# Changing a minibinder against 3-hydroxyacyl-ACP dehydratase

The target is a bacterial 3-hydroxyacyl-ACP dehydratase.

Target sequence: MMENRDIQSILPHRYPFLLVDRIVEVEPGKRGIGIKNLTGKEWCLNGGSAYPPVLLLESLAQVGGIVLGSKAREENPDSRFAGLFAGVSDFQFQRSPVLGEQIMLKVELSQSLASIYRFNSEVHVGGEKIAGGQILLSFSRTA

Starting minibinder: MIMRINMEDGELTITIEKDGKTYTLKSKVESNDILENILKAARGEDVEAEDPEEAIEALKEAL

Computed backbone of the complex, before any changes:
Amino acid sequence: MMENRDIQSILPHRYPFLLVDRIVEVEPGKRGIGIKNLTGKEWCLNGGSAYPPVLLLESLAQVGGIVLGSKAREENPDSRFAGLFAGVSDFQFQRSPVLGEQIMLKVELSQSLASIYRFNSEVHVGGEKIAGGQILLSFSRTA
Amino acid sequence: MIMRINMEDGELTITIEKDGKTYTLKSKVESNDILENILKAARGEDVEAEDPEEAIEALKEAL
């Protein structure tokens, strides 16, 4: 009789701006640091207060998109572009952050070929690395 | 609990280590949205695993 939760209703596709609160550092086209404060409970599945690990991936991708977008705007301020998650390599989660914690989202470009960009990425809470790995973004100009 | 995610060559692989046991789930990547692919796996859609029900439950708990 118990039914699975529909976790799609709380995922970042519906609330993209909730995944990164502020960009505190950007070196266009190279690296970026974002911050997310965990203050809402809309993503706490199973009655807990833990932030779903999958949302960390989307948060990192948003920071990566800003890094690439900032470079594109330096070259042409009217640039329009699209970014998509293209892949994940060896991304590990040691623990989920919880309500009341601030996560620091770090990405650094390590490789690029054509429209595919590979980022070394890490998530920290209070100086502790809680997740990390490589993410791949597809990023290209649309107009 | 430790979770590892790989998505490459059109395949999503999720490995979960819990209580001394390792669960591995694989599924076909059908969308460029990594979160959508992970959610499909958590719902058990087109998932390959040695013990699918246990692996899917472990994934739901990790999410």

Every structure and binding outcome here comes from computation, and nothing was measured in a lab.

## The first strand and its surroundings

The first step makes three changes to the binder, M1K+I38F+K60L. M1 grazes the target's F93 and Q94, I38 in the first helix rests against target V54, and K60 in the second helix has no lasting partner. Predicted binding is essentially unchanged, so the starting design remains the parent sequence. K1 and F38 keep the old partners, and L60 brushes target N46. Binder I5 also picks up target L57, and binder L63 picks up L45, without a net gain. There seems to be room for an aromatic ring beside V54.

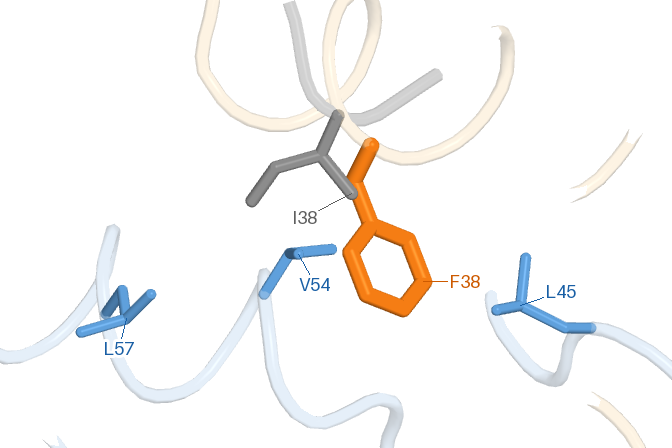
I38F near target L45, V54 and L57, with the old side chain in gray, the new one in orange and the target's residues in blue. The close-ups each come from a single predicted structure, whose polar contacts are dashed; the text counts only contacts that most of the models share.

Next comes I5H+I34M. I5, on the binder's first strand, lies against target V88 and F93 while its backbone hydrogen-bonds to F91. I34, on the first helix, touches target F85 and V88. The variant is predicted to bind far worse and is dropped. It cannot be placed reliably on the target, so its contacts are unknown. A polar ring at position 5 plausibly suits these hydrophobic neighbors poorly, though M34 may share the blame.

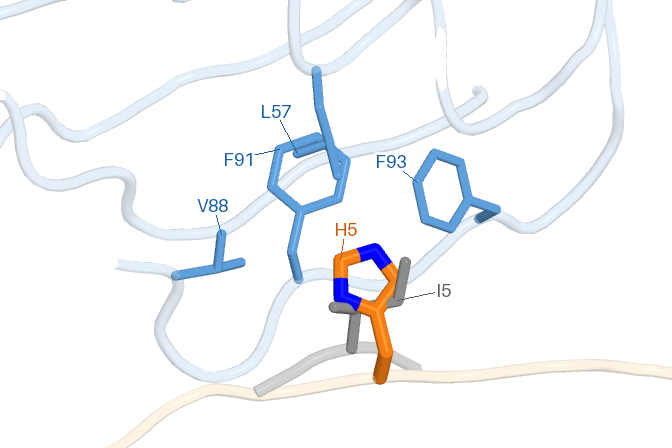
I5H, with the variant laid onto the earlier pose, beside target L57, V88, F91 and F93.

I5R changes only the isoleucine that meets target V88 and F93. It comes out far behind the parent sequence in the prediction, again with no trustworthy placement, and is discarded. Arginine can make the same backbone hydrogen bonds as isoleucine, which points to the side chain: burying a charge among nonpolar groups costs it its surrounding water and offers little in return.

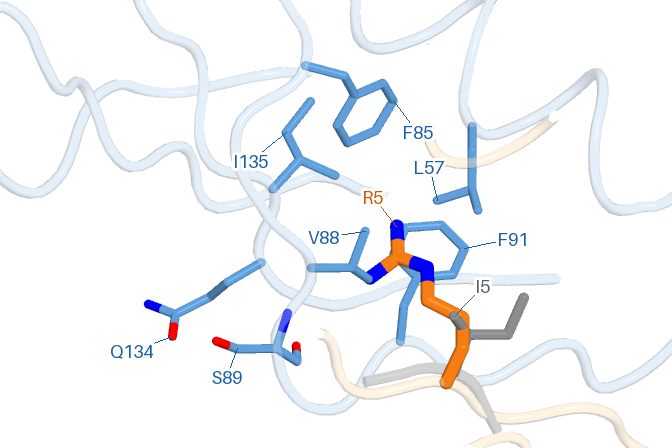
I5R superimposed on the earlier pose, with nearby target residues including L57, F85, V88 and F91.

T15I moves to the binder's second strand, where T15 makes no regular contact with the target. Predicted binding stays about level, and the change is not kept. I15 does not reach the target either. Threonine and isoleucine are both branched at the beta carbon and comfortable in strands, which may be why the swap matters so little.

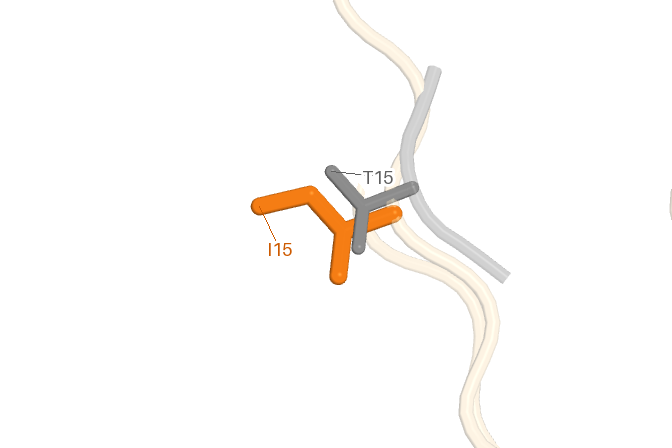
T15I, with no target residue close enough to be drawn.

With I5K, a lysine takes the place against target V88 and F93. Predicted binding is sharply reduced, and the parent sequence keeps I5. No dependable complex emerges. Lysine is slimmer than arginine yet fares similarly, suggesting that the patch objects to charge more than to one particular shape.

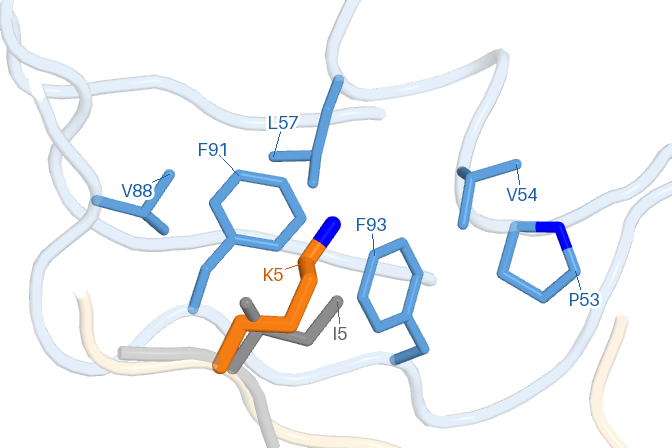
I5K overlaid on the earlier pose, among target P53, V54, L57, V88, F91 and F93.

## The helix face and nearby positions

The following step is M7V+L35D+L63I. The backbone of binder M7 hydrogen-bonds to target V88, while L35 and the terminal L63 both lean on target V54. This combination scores below the parent sequence in the prediction and is set aside. Its position on the target is uncertain. L35D is a reasonable suspect because it puts a negative charge where a leucine covered a hydrophobic surface, but the three effects cannot be separated.

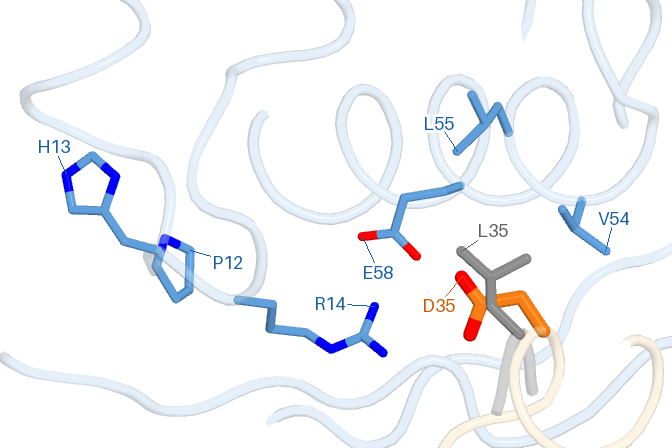
L35D near target R14, V54, L55 and E58.

E11L+L35I pairs a second-strand position that has no stable target contact with the leucine beside target V54. The design is predicted to bind better and becomes the parent sequence. I35 keeps V54 and also reaches target E58, while L11 stays off the interface. Isoleucine's branching may fit this helical surface more closely. L11 could instead be helping the binder's own fold, so neither change gets sole credit.

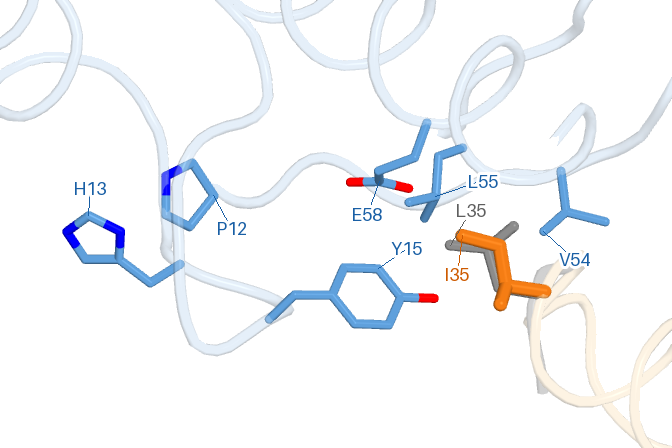
L35I beside target Y15, V54, L55 and E58.

N32D+L63T is tried on this new parent. N32, in the loop before the binder's first helix, sits against target F85 and A86, and L63 now only skims target P52, P53 and V54. Predicted binding is reduced, and both changes are left behind. D32 loses the close contact and merely grazes target R14, L84 and F85, while T63 has the same faint contacts as the leucine. Aspartate is nearly the same shape as asparagine, so its charge may be what disfavors this spot, although T63 could contribute.

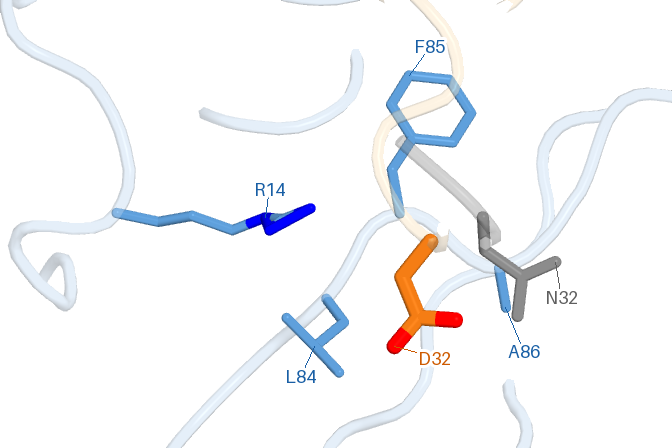
N32D with target R14, L84, F85 and A86.

## The paired strands and the flanking loop

R4V+I5L+L63Q changes two adjacent strand residues and the chain's end. Binder R4 forms a salt bridge with target D90 and lies along Q92. I5 touches target F93 and pairs with the backbone of F91, and L63 lightly meets target P52, P53 and V54. The prediction puts this variant far behind, with no reliable binding position, and the parent sequence stands. Valine cannot make the salt bridge, and leucine favors strands less than isoleucine does. Either could matter, so this step does not establish whether L5 alone would be tolerated.

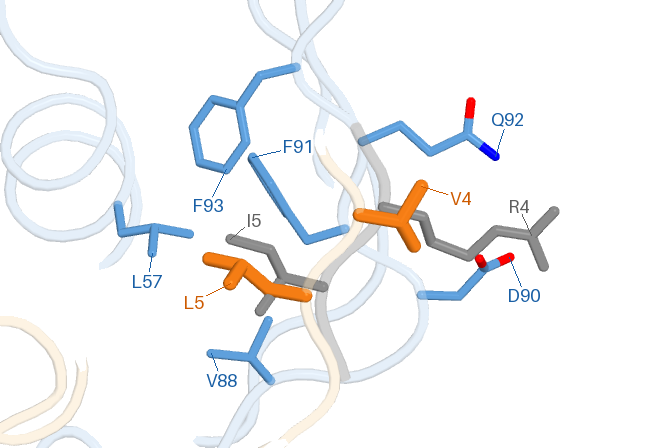
I5L and R4V across from target V88, D90, F91, Q92 and F93.

In N32D+D33E+A62G, binder N32 again starts against target F85 and A86. D33 has no consistent partner, and A62 in the second helix brushes target P53 and S96. The result is predicted to bind worse and is not carried forward. E33 gains a salt bridge with target R14, but D32 is left with only glancing contact to L84 and F85. G62 keeps alanine's light contacts, though glycine can loosen a helix. Both variants containing D32 lose the fit against F85 and A86, which strengthens the suspicion about it without isolating it.

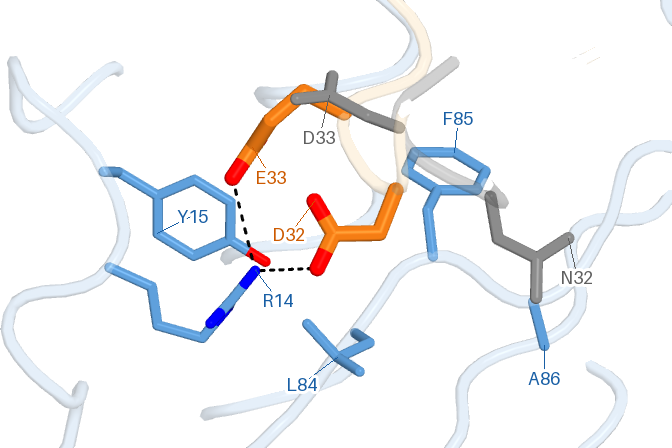
N32D and D33E near target R14, L84, F85 and A86.

R4H+I5E+A62G replaces the arginine bridging to target D90, the isoleucine against F93, and the alanine near P53 and S96. It scores far below the parent sequence in the prediction and is rejected. The model settles on no convincing arrangement. Histidine is shorter than arginine and mostly neutral, while glutamate brings charge to a hydrophobic site. The result fits the earlier ones at position 5, though the other changes may add to it.

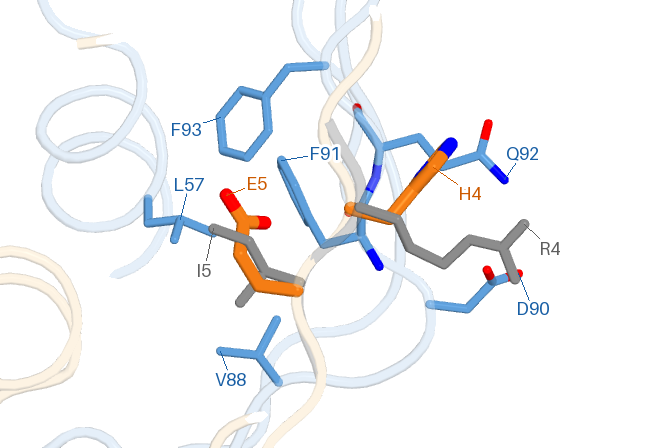
I5E and R4H, laid onto the earlier pose, facing target V88, D90, F91, Q92 and F93.

The step R4F+I35M alters both the strand and the helix. Beforehand, binder R4 meets target D90 and Q92, and I35 meets target V54 and E58. Predicted binding falls, so the parent sequence is retained. F4 still lies on Q92, but the salt bridge is gone. M35 holds on to V54 and trades E58 for L55. The missing charge pair is a likely cost, and a flexible methionine may also fit less snugly than isoleucine.

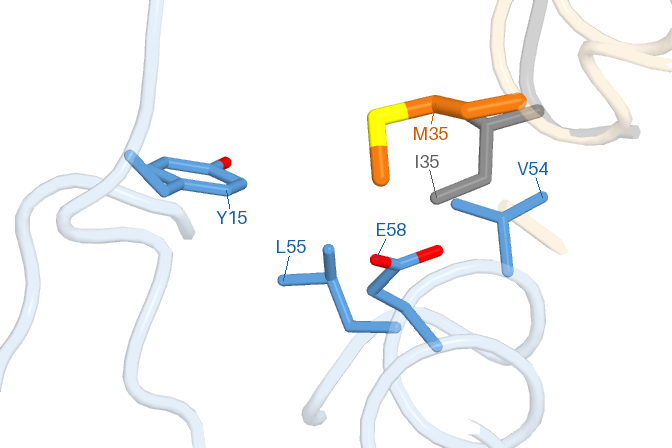
I35M next to target Y15, V54, L55 and E58.

## Side chains on and around the helices

I38V removes one carbon from the binder side chain resting on target V54. This design comes out ahead in the prediction and takes over as the parent sequence. V38 still touches V54, and binder M7 now contacts target F85. The shorter side chain may let the binder settle a little differently. Simple crowding is a doubtful explanation, since the much larger F38 was tolerated in the first step, albeit alongside other changes.

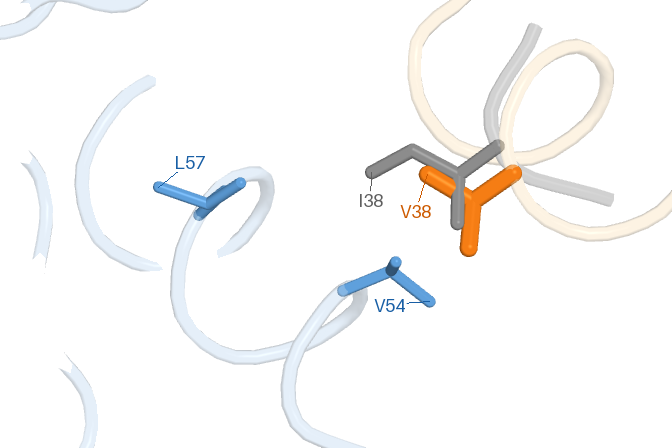
I38V beside target V54 and L57.

I34V makes the same trim one helical turn away, where binder I34 lies against target L57, F85 and V88. Predicted binding is about the same, and the parent sequence keeps I34. V34 retains all those partners, although binder M7 loses its packing against F85 and V88. Either branched hydrophobic residue appears adequate here. The result also cautions against crediting the previous gain to M7's new contact alone.

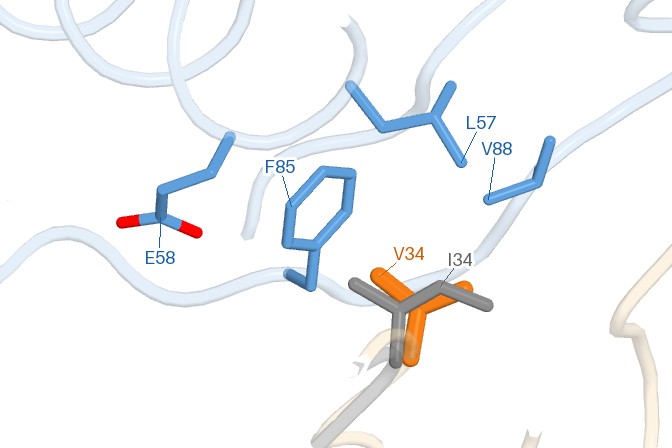
I34V among target L57, E58, F85 and V88.

Then comes E8K+I35L+E50D. Binder E8, on the first strand, hydrogen-bonds to target S89. I35 now touches target V54, L55 and E58, and E50 sits in a loop with no steady partner. The variant is predicted to bind much worse and is abandoned. K8 loses the hydrogen bond, L35 keeps V54 and L55 but loses E58, and D50 stays clear of the target. Binder I34 gains contact with V54. Lysine cannot accept a hydrogen bond as glutamate does, and leucine reverses an earlier change, so both may contribute to the drop.

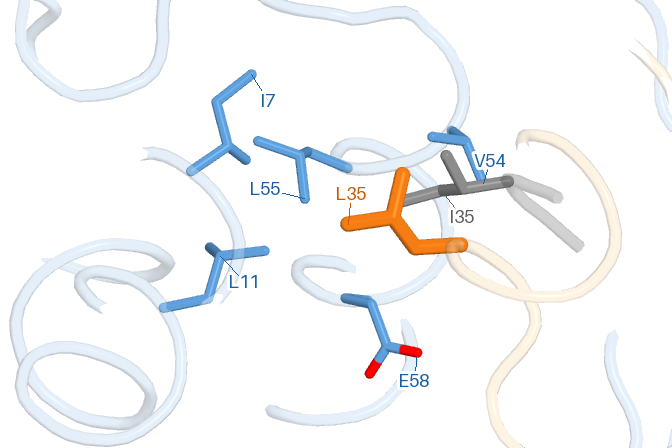
I35L with target I7, L11, V54, L55 and E58.

T15I+E30K+A62M involves two binder positions without lasting target contacts, T15 and the loop residue E30, plus A62, which grazes target P53 and S96. Predicted binding is improved, and this becomes the parent sequence. I15 and K30 remain off the interface, and M62 only brushes target P52 and P53. The larger shifts are elsewhere: binder M1 settles against target Q92, while I2 leaves Q92 to contact F93 and hydrogen-bond with its backbone. I35 loses V54. Longer strand pairing could account for the gain, but the contacts do not show how these changes produce it. T15I alone made no difference on the starting design.

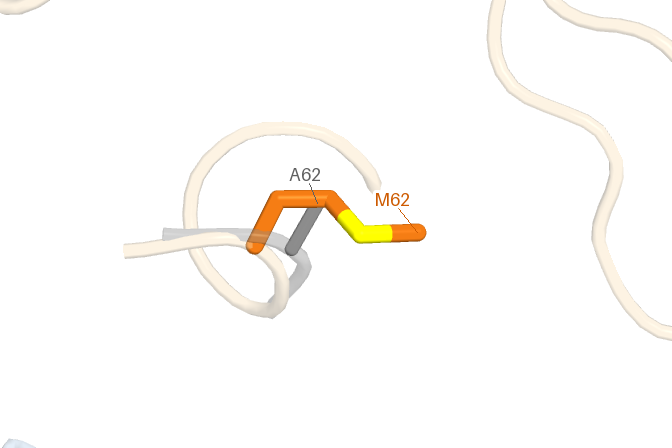
A62M, with the old binder laid onto the new pose and no target residue near enough to be drawn.

## What the target wants from a binder

The best design carries E11L+T15I+E30K+L35I+I38V+A62M. It is predicted to bind far better than the start, with a confidently modelled interface.

Final minibinder: MIMRINMEDGLLTIIIEKDGKTYTLKSKVKSNDIIENVLKAARGEDVEAEDPEEAIEALKEML

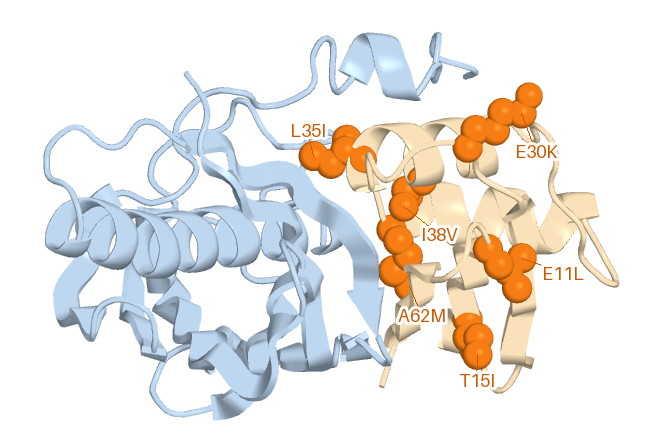
The final complex, with the target in pale blue, the binder in pale orange and the side chains that differ from the start as orange spheres.

Above all, the predictions favor a strand that pairs with the target's strand edge from V88 to F93. Binder I2, M3, I5, N6 and M7 supply hydrogen bonds to the target's backbone, with M3 covering target P53 and F93, and M7 covering F85 and V88. Position 5 has the clearest preference, for a hydrophobic side chain, and isoleucine is the only one supported here. Avoid charge there, since arginine or lysine alone sharply reduces predicted binding.

Around that strand, the predictions favor keeping binder R4 for its salt bridge to target D90, E8 for its hydrogen bond to S89, and a neutral N32 by A86. Replacing any of these accompanied a predicted loss, though always together with other changes. A new salt bridge to target R14 was not enough to rescue its variant.

On the first helix, the predictions favor compact, branched hydrophobic side chains: isoleucine or valine at 34 against target L57, F85 and V88, isoleucine at 35 against L55 and E58, and valine at 38 against V54. Aspartate at 35 looks best avoided, and extra bulk at 38 showed no predicted benefit.